# Shaping a minibinder for an HNH endonuclease

The target, an HNH endonuclease from Streptomycetaceae (possibly one domain of it): MKSHSKRREAIARGNNAAARLRRAVRKAVRGTCARCLTDYLPSAVDIDHIIPLSRGGEDVDSNVQVLCKLCHKLKTNEDFNRKPLPF

The starting design, an 89-residue minibinder: QPVSEWSPEEKRDLFRFHMRVFQWLLDRYEGTPEGRGPMPPGFEEYAALSPEVGRLLDEAVAELRRTRDSDEFVEVAARYEREMRRLLQ

The two are predicted to dock like this:
């Protein structure tokens, strides 16, 4: 179930969204931060899951975004402060 | 002149600028090559657009420069991001 499952997920655009977005950023040679709206070189951005996987988010196109380093830190801080993790 | 009379584009440009300044301060704090350059150009121009904007930008930069660690930096930056969004809404 491994390699053809990956292709099906890519075709459905479901479970490989972060990797697809990173490749798109690299191909465009630019990433626009979803929070501060500024363009950065691909090396200056991270691909972020809007709802973290640890909180039940899925790796789908509607749950991924590009964030610059500062905005990623800001968003990560919000994720940990909104609701305590089970542990 | 009041921020309430600014176009949506002017508000977006200011928001983008202040976040670039914050990113630059973070880069300086962490010692990355990006932080060795000058502050993003336009600070005095944006700060002069209104007394509210000038005060907010000056206060934010002063407080961010005084932070003791990365966690404090992020908390301060988050507060000022919220204040800027409130001013520009």
């Amino acid at each position: 179930m491994k390699s053809h499952s990956k292709r099906r997920e890519a075709i459905a655009r479901g479970n490989n969204a972060a990797a697809r977005l990173r490749r798109a950023v690299r191909k465009a040679v630019r990433g626009t931060c979803a929070r501060c709206l500024t363009d950065y070189l691909p090396s200056a951005v991270d691909i972020d899951h809007i709802i973290p996987l640890s909180r039940g988010g899925e790796d789908v196109d509607s749950n991924v975004q590009v964030l610059c380093k500062l905005c990623h830190k800001l968003k990560t801080n919000e994720d940990f402060n909104r609701k305590p993790l089970p542990f | 002149q009041p921020v309430s009379e600014w176009s949506p584009e002017e508000k977006r440009d200011l928001f983008r600028f202040h976040m670039r300044v914050f990113q630059w301060l973070l880069d300086r704090y962490e010692g990355t090559p990006e932080g060795r350059g000058p502050m993003p150009p336009g600070f005095e121009e944006y700060a002069a657009l209104s007394p509210e904007v000038g005060r907010l930008l000056d206060e934010a930069v002063a407080e961010l420069r005084r932070t003791r660690d990365s966690d404090e930096f992020v908390e301060v930056a988050a507060r000022y991001e919220r204040e800027m969004r409130r001013l520009l809404q």

The site on the target had two parts: a loop and strand running from R35 to Y40, and a helical stretch from K69 to E78, just after C68. The binder's helix 1 spanned both, reaching from target C36 and L37 across to L70 and K73. Its helix 4 rested against the target helix and also met target R35.

All structures and outcomes here were computed rather than measured, so read every effect on binding as a prediction. Each mutant was built on and compared with the best design so far, called the reference. Residues belong to the binder unless marked as the target's.

## Helix 4 and the surface around target R35

The first mutant was F73L/E81Y. F73 had only grazed target L70, while E81 formed a salt bridge with target R35 and sat near the like charge of target E78. F73L/E81Y seemed to diminish predicted affinity sharply. No reliable binding pose emerged. Trading the salt bridge for a bulky ring may have hurt, but the two edits could not be judged separately.

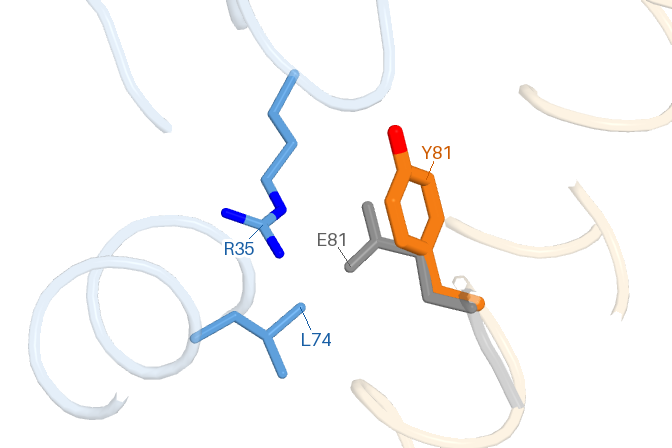
E81Y overlaid on the reference pose, with the old side chain in gray, the new one in orange, and target R35 and L74 in blue. Throughout, dashed lines are the polar contacts of just the one model drawn; the discussion ignores those that don't recur across predictions.

R85Y replaced an arginine whose positive charge lay close to that of target R35. Here's the takeaway for R85Y: predicted binding deteriorated badly. The tyrosine hydrogen-bonded to target R82 and leaned on target R82 and L85, while R12 and F15 picked up target F87. These contacts with the target's tail suggest a different, less favorable arrangement.

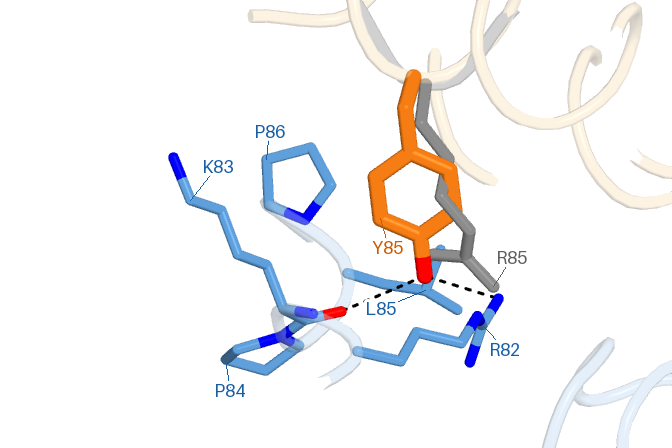
R85Y beside target residues R82 to P86, with the old binder overlaid on the new pose.

## Where helix 1 meets target L70

R20F/Q23E/L26A/E81L touched both parts of the site. R20 had rested on target T38, Q23 had hydrogen-bonded to the backbone of target L70, L26 had covered target L70 and K73, and E81 had paired with target R35. With these edits, the binder was expected to bind far less tightly. The complex could not be modeled convincingly, and with polar and hydrophobic contacts altered together, no single edit could be blamed.

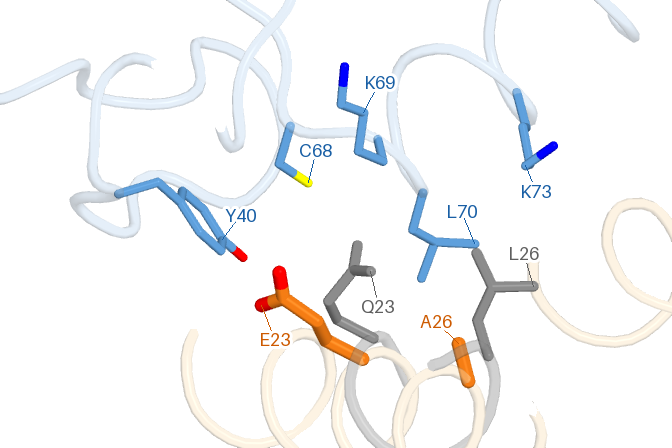
Q23E and L26A overlaid on the reference pose, near target Y40, C68, K69, L70 and K73.

L26A/F73M shortened the leucine lying against target L70 and K73 and replaced the ring that brushed target L70. The pair seemed to diminish computed affinity greatly, leaving no dependable pose. Alanine probably could not cover the surface that leucine had, although the change at position 73 may also have mattered.

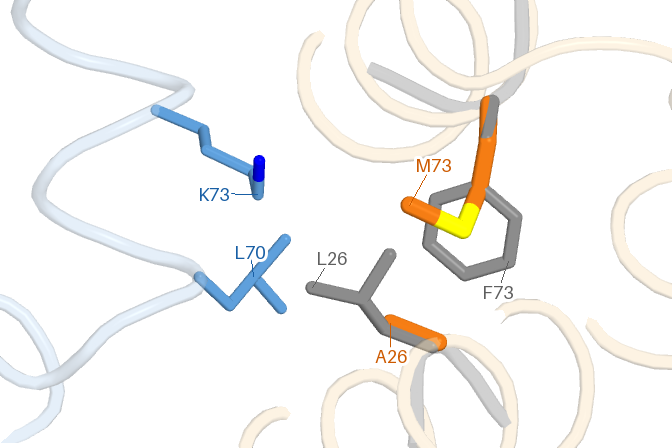
L26A and F73M overlaid on the reference pose, beside target L70 and K73.

Q23N shortened by one carbon the amide side chain that pressed against target L70 and bonded to its backbone. The takeaway for Q23N: predicted binding held steady, and the reference stayed. Asparagine kept the backbone bond and added a hydrogen bond to target Y40. M19 and F22 settled onto target L70, and L26 onto target K69, perhaps offsetting the packing that glutamine had supplied.

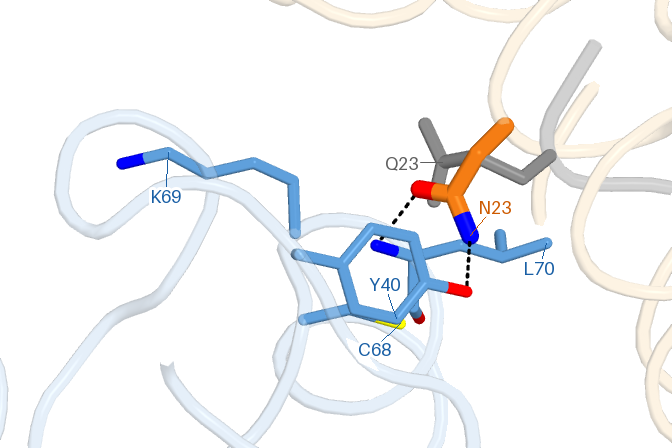
Q23N among target Y40, C68, K69 and L70.

F15L/Q23E changed the ring resting on target C36 and put an acid in place of the amide bonded to target L70. With F15L/Q23E, the binder was expected to bind much less tightly, and its placement became uncertain. Unlike glutamine and asparagine, a charged glutamate side chain cannot donate a hydrogen bond. That is a plausible cause, though F15L may have contributed.

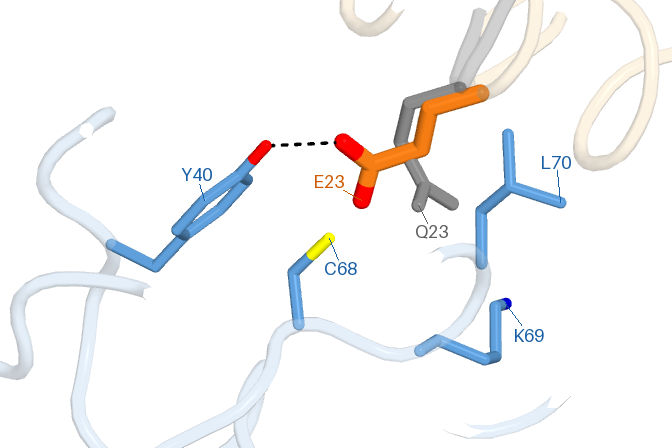
Q23E with target Y40, C68, K69 and L70.

F22L put a smaller hydrophobic side chain at a position that only skimmed target L70. F22L seemed to enhance predicted affinity, and this mutant became the reference. Leucine made just as little contact, so the interface did not explain the gain. It may have fitted better among the binder's own helices.

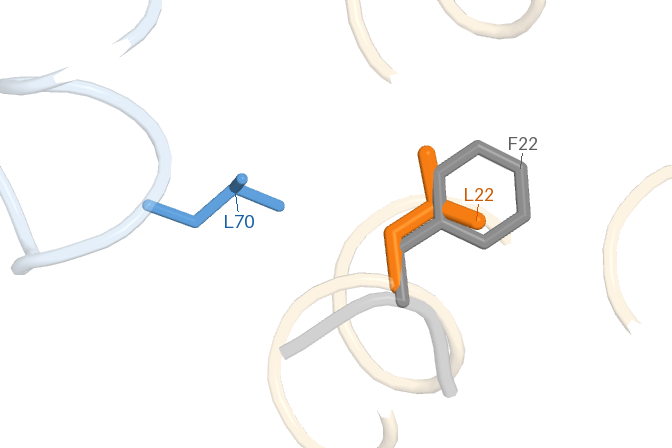
F22L next to target L70.

## A binder loop and the length of helix 1

D69S changed a loop residue that had no lasting contact with the target. The takeaway for D69S: modeled binding was about the same. Serine also stayed clear of the target, which probably explains why removing the charge mattered so little. The edit was not kept.

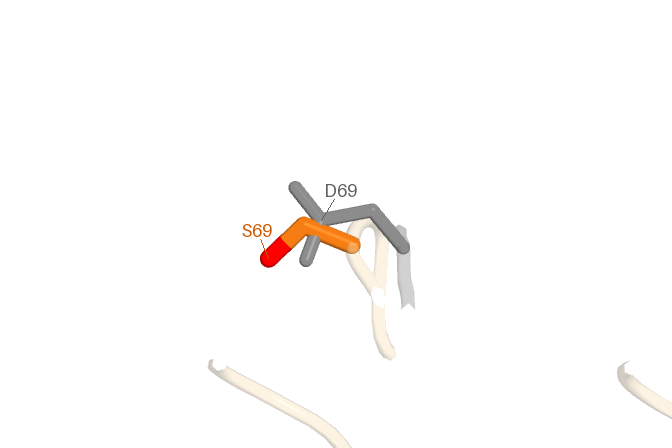
D69S, with no target residue near enough to show.

L22D/Q23V altered neighbors on helix 1. L22 had brushed target L70, while Q23 lay against target Y40 and L70 and bonded to the latter's backbone. With L22D/Q23V, the binder was expected to bind far less tightly. The pose shifted, with aspartate hardly touching target L70 and valine contacting it without a hydrogen bond. Losing that bond or putting a charge in hydrophobic surroundings could each have been costly.

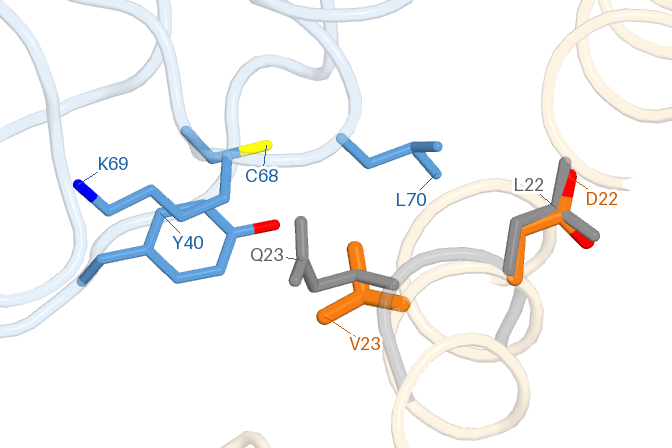
L22D and Q23V facing target Y40, C68, K69 and L70.

Q23N/E81T shortened the amide beside target Y40 and L70 and replaced the salt-bridge partner of target R35. The pair seemed to leave predicted affinity intact and was not carried forward. N23 hydrogen-bonded to target Y40 and the backbone of target K69 and L70, T81 met target F87, and R20 bonded to the backbone of target D39. The salt bridge appeared dispensable here, possibly because the new contacts compensated.

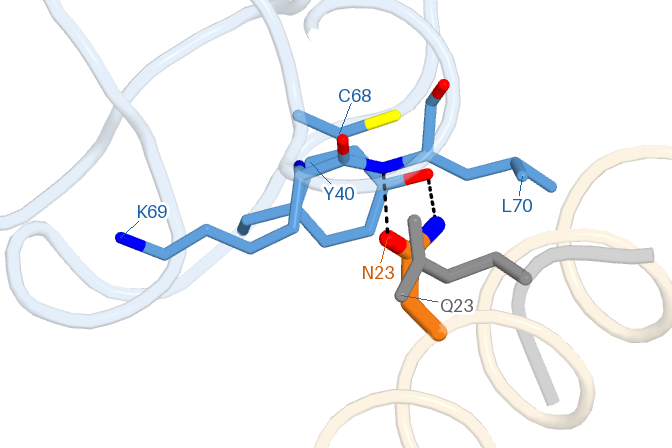
Q23N alongside target Y40, C68, K69 and L70.

R12L/Q23N combined the same amide swap near target Y40 and L70 with a change at R12, which had no consistent target contact. Here's the takeaway for R12L/Q23N: predicted binding improved, and both edits joined F22L in the reference. L12 nestled against target L37, N23 added a hydrogen bond to target Y40, and L22 closed in on target L70. Since Q23N had been neutral earlier, the hydrophobic contact at position 12 is an appealing explanation, but R12L was never tested alone.

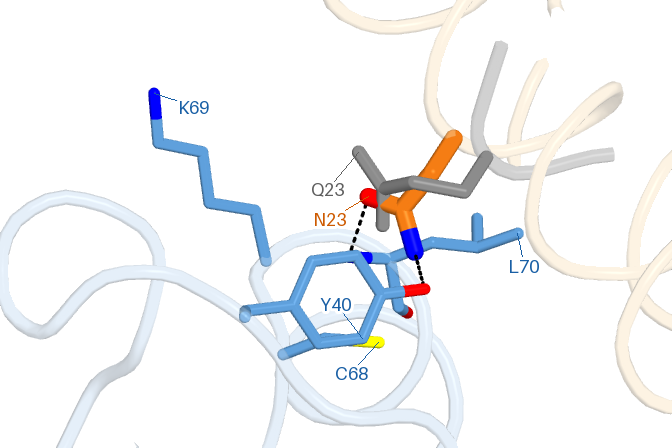
Q23N and nearby target Y40, C68, K69 and L70.

In L12V/R16N/R20F/R85W, every edit faced the target's loop and strand. L12 and R16 had rested on target L37, with R16 bonding to its backbone. R20 had skimmed target T38 to Y40, and R85 had bonded to the backbone of target R35. With these edits, the binder was expected to bind much less tightly. No credible pose remained, perhaps because the shorter side chains lost their reach or the large rings fitted poorly.

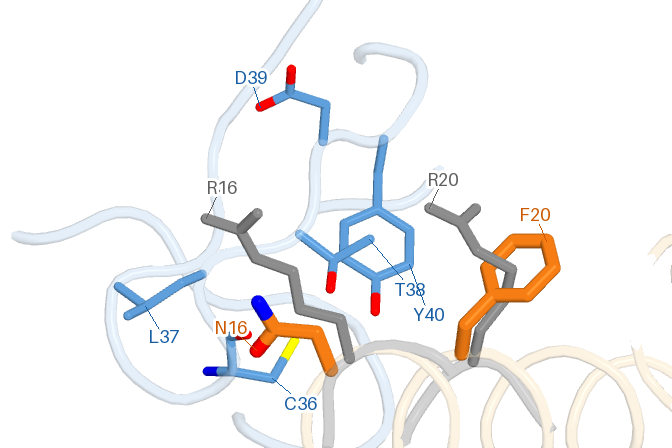
R16N and R20F along target residues C36 to Y40.

## The binder's body and both contact helices

W6L/E45A/V53A/R65A made side chains smaller in a loop (W6), helix 2 (E45) and helix 3 (V53 and R65). None had been in steady contact with the target. The set seemed to enhance computed affinity, and all four edits entered the reference. The new residues also stayed off the target, and N23 lost its hydrogen bond to target Y40, so the contacts did not account for the gain. An effect on the binder's own fold is possible.

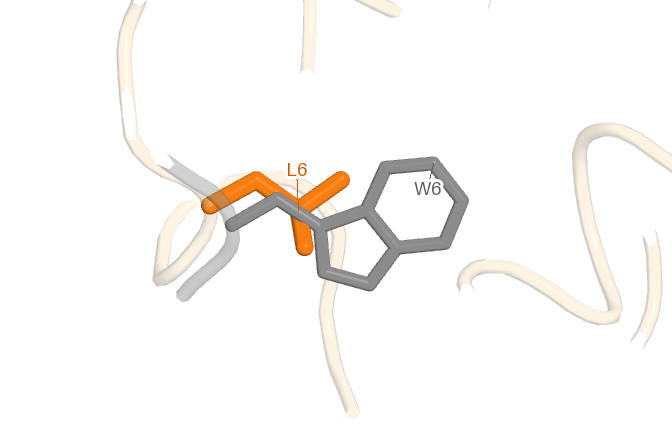
W6L, with no target residue close enough to draw.

L12Y/E81N replaced the leucine on target L37 and the glutamate paired with target R35. The takeaway for L12Y/E81N: predicted binding deteriorated steeply. Y12 lay against target L37 and bonded to its backbone, while N81 only grazed target L70 and L74. R16 and R20 lost their backbone bonds to target L37 and D39. Tyrosine may have displaced R16, although the missing salt bridge could also have counted.

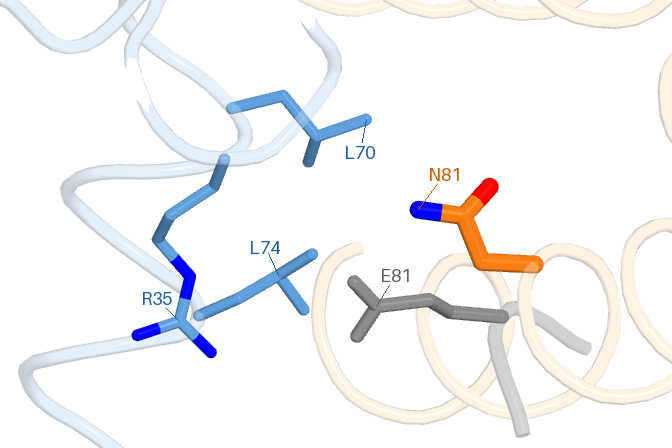
E81N near target R35, L70 and L74.

F15R/R20E/V74I/R85L spanned both contact helices. F15 had covered target C36, and R20 had touched target T38 and bonded to the backbone of target D39. V74 had sat against target K73, L74 and N77, and R85 near target R35. With these edits, the binder was expected to bind less tightly. I74 kept valine's partners and L85 had none. R15 traded target C36 for a bond to the backbone of target R35, and E20 retained only target T38, so the cost may have come from helix 1.

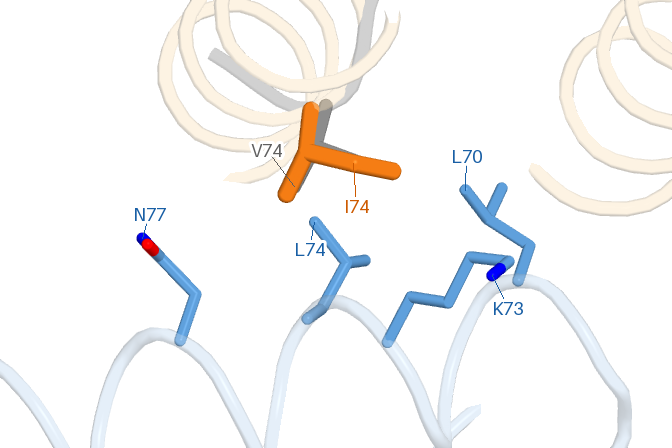
V74I beside target L70, K73, L74 and N77.

## Beside the target helix

L22V put a shorter, beta-branched residue where leucine lightly touched target L70. L22V seemed to diminish predicted affinity severely. Valine actually made fuller contact with target L70, but R16 lost its packing against target L37, R20 its bond to target D39, and N23 its packing against target Y40. Valine suits helices less well than leucine or phenylalanine and may have changed how helix 1 sat.

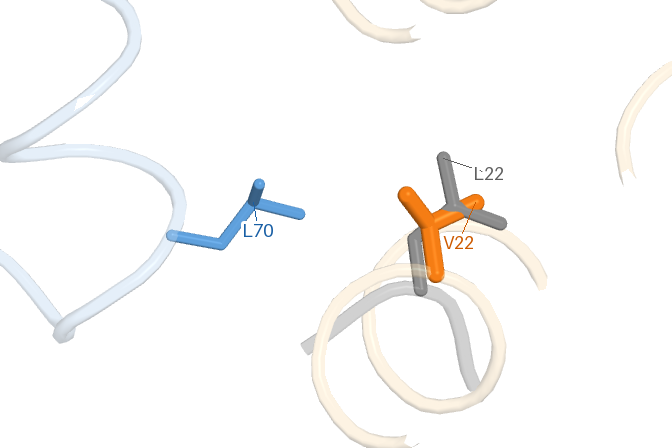
L22V beside target L70.

L22E/A77E introduced acids on helices 1 and 4. Both old residues had brushed target L70, and A77 also target L74. The takeaway for L22E/A77E: modeled binding fell a long way, with no trustworthy pose. Charged groups are costly to shield from water, so one or both probably sat poorly beside the target's leucines.

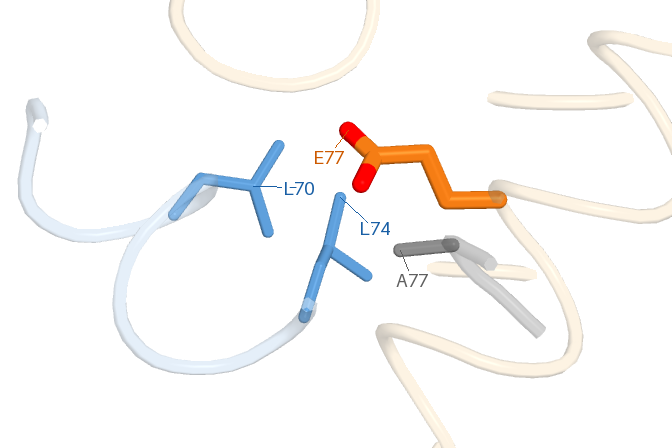
A77E overlaid on the reference pose, near target L70 and L74.

## Charged side chains across the interface

R20K/E30Y changed the arginine that met target T38 and the backbone of target D39, along with the glutamate salt-bridged to target K73. With R20K/E30Y, the binder was expected to bind about as tightly, and the reference stayed. K20 kept only target T38, Y30 found no stable partner, and V74 lost target N77. Apparently neither the backbone bond nor this salt bridge was essential.

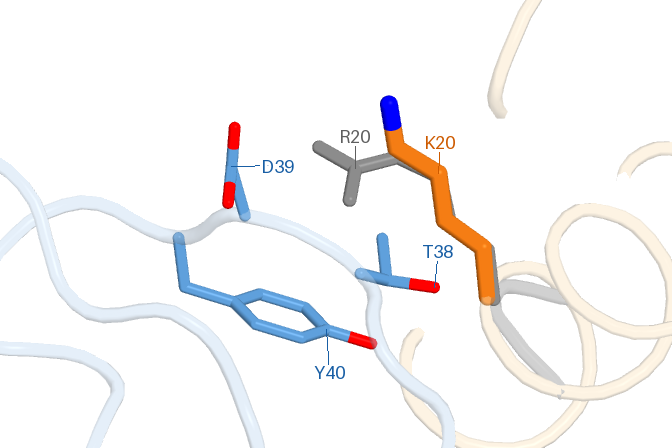
R20K next to target T38, D39 and Y40.

R16K/E81T replaced the arginine that lay on target L37 and bonded to its backbone, plus the partner of target R35. The pair seemed to diminish predicted affinity greatly. K16 moved to target T38 and T81 met target F87, while L12 lost its packing against target L37 and N23 against target L70. E81T had been tolerated alongside Q23N, so suspicion falls on lysine, which lacks arginine's broad hydrogen-bonding group, though that edit was not isolated.

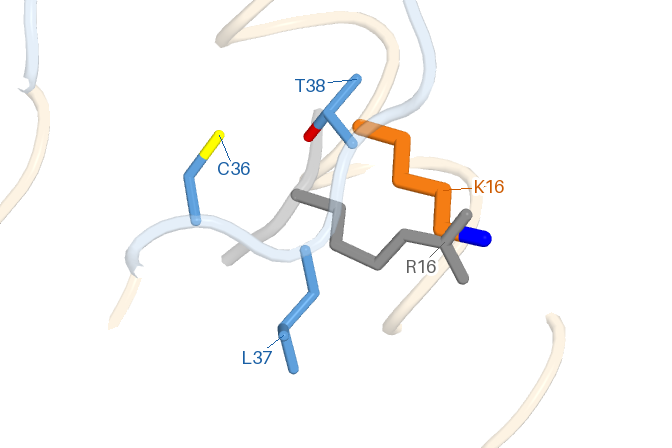
R16K near target C36, L37 and T38.

## What this target wants from a binder

The best design carried W6L/R12L/F22L/Q23N/E45A/V53A/R65A. It was predicted to bind far better than the start, with a confidently modeled interface.

Its sequence: QPVSELSPEEKLDLFRFHMRVLNWLLDRYEGTPEGRGPMPPGFEAYAALSPEAGRLLDEAVAELARTRDSDEFVEVAARYEREMRRLLQ

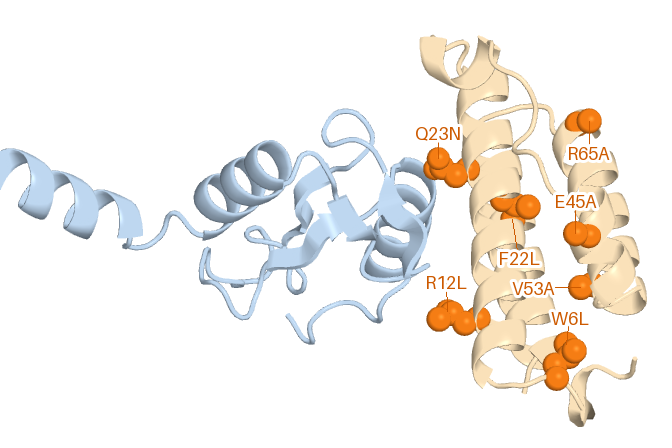
The final complex, with the target in pale blue, the binder in pale orange, and side chains that differ from the start as orange spheres.

Along the target's loop and strand, the predictions favored hydrophobic cover backed by hydrogen bonds to the backbone. That meant leucine at 12 against target L37, F15 and M19 over target C36, and arginine at 16 bonding to target L37. Position 20, on target T38, accepted arginine or lysine.

At the target helix, they favored a neutral amide at 23 for the backbone of target L70, leucine at 26 across target K69, L70 and K73, and hydrophobic V74 against target K73, L74 and N77. Leucine was the best residue tried at 22, despite its slight contact. The salt bridges from E30 and E81 remained, although each was lost in one mutant without a net predicted cost.

The predictions argued against valine at 22 and tyrosine at 85, each tested alone. Less directly, combined edits argued against acids near target L70, shorter residues at 16 or 26, and replacing F15 or F73. Extra contacts did not reliably help, and some predicted gains came without any, so the binder's own body deserves attention alongside the face it shows the target.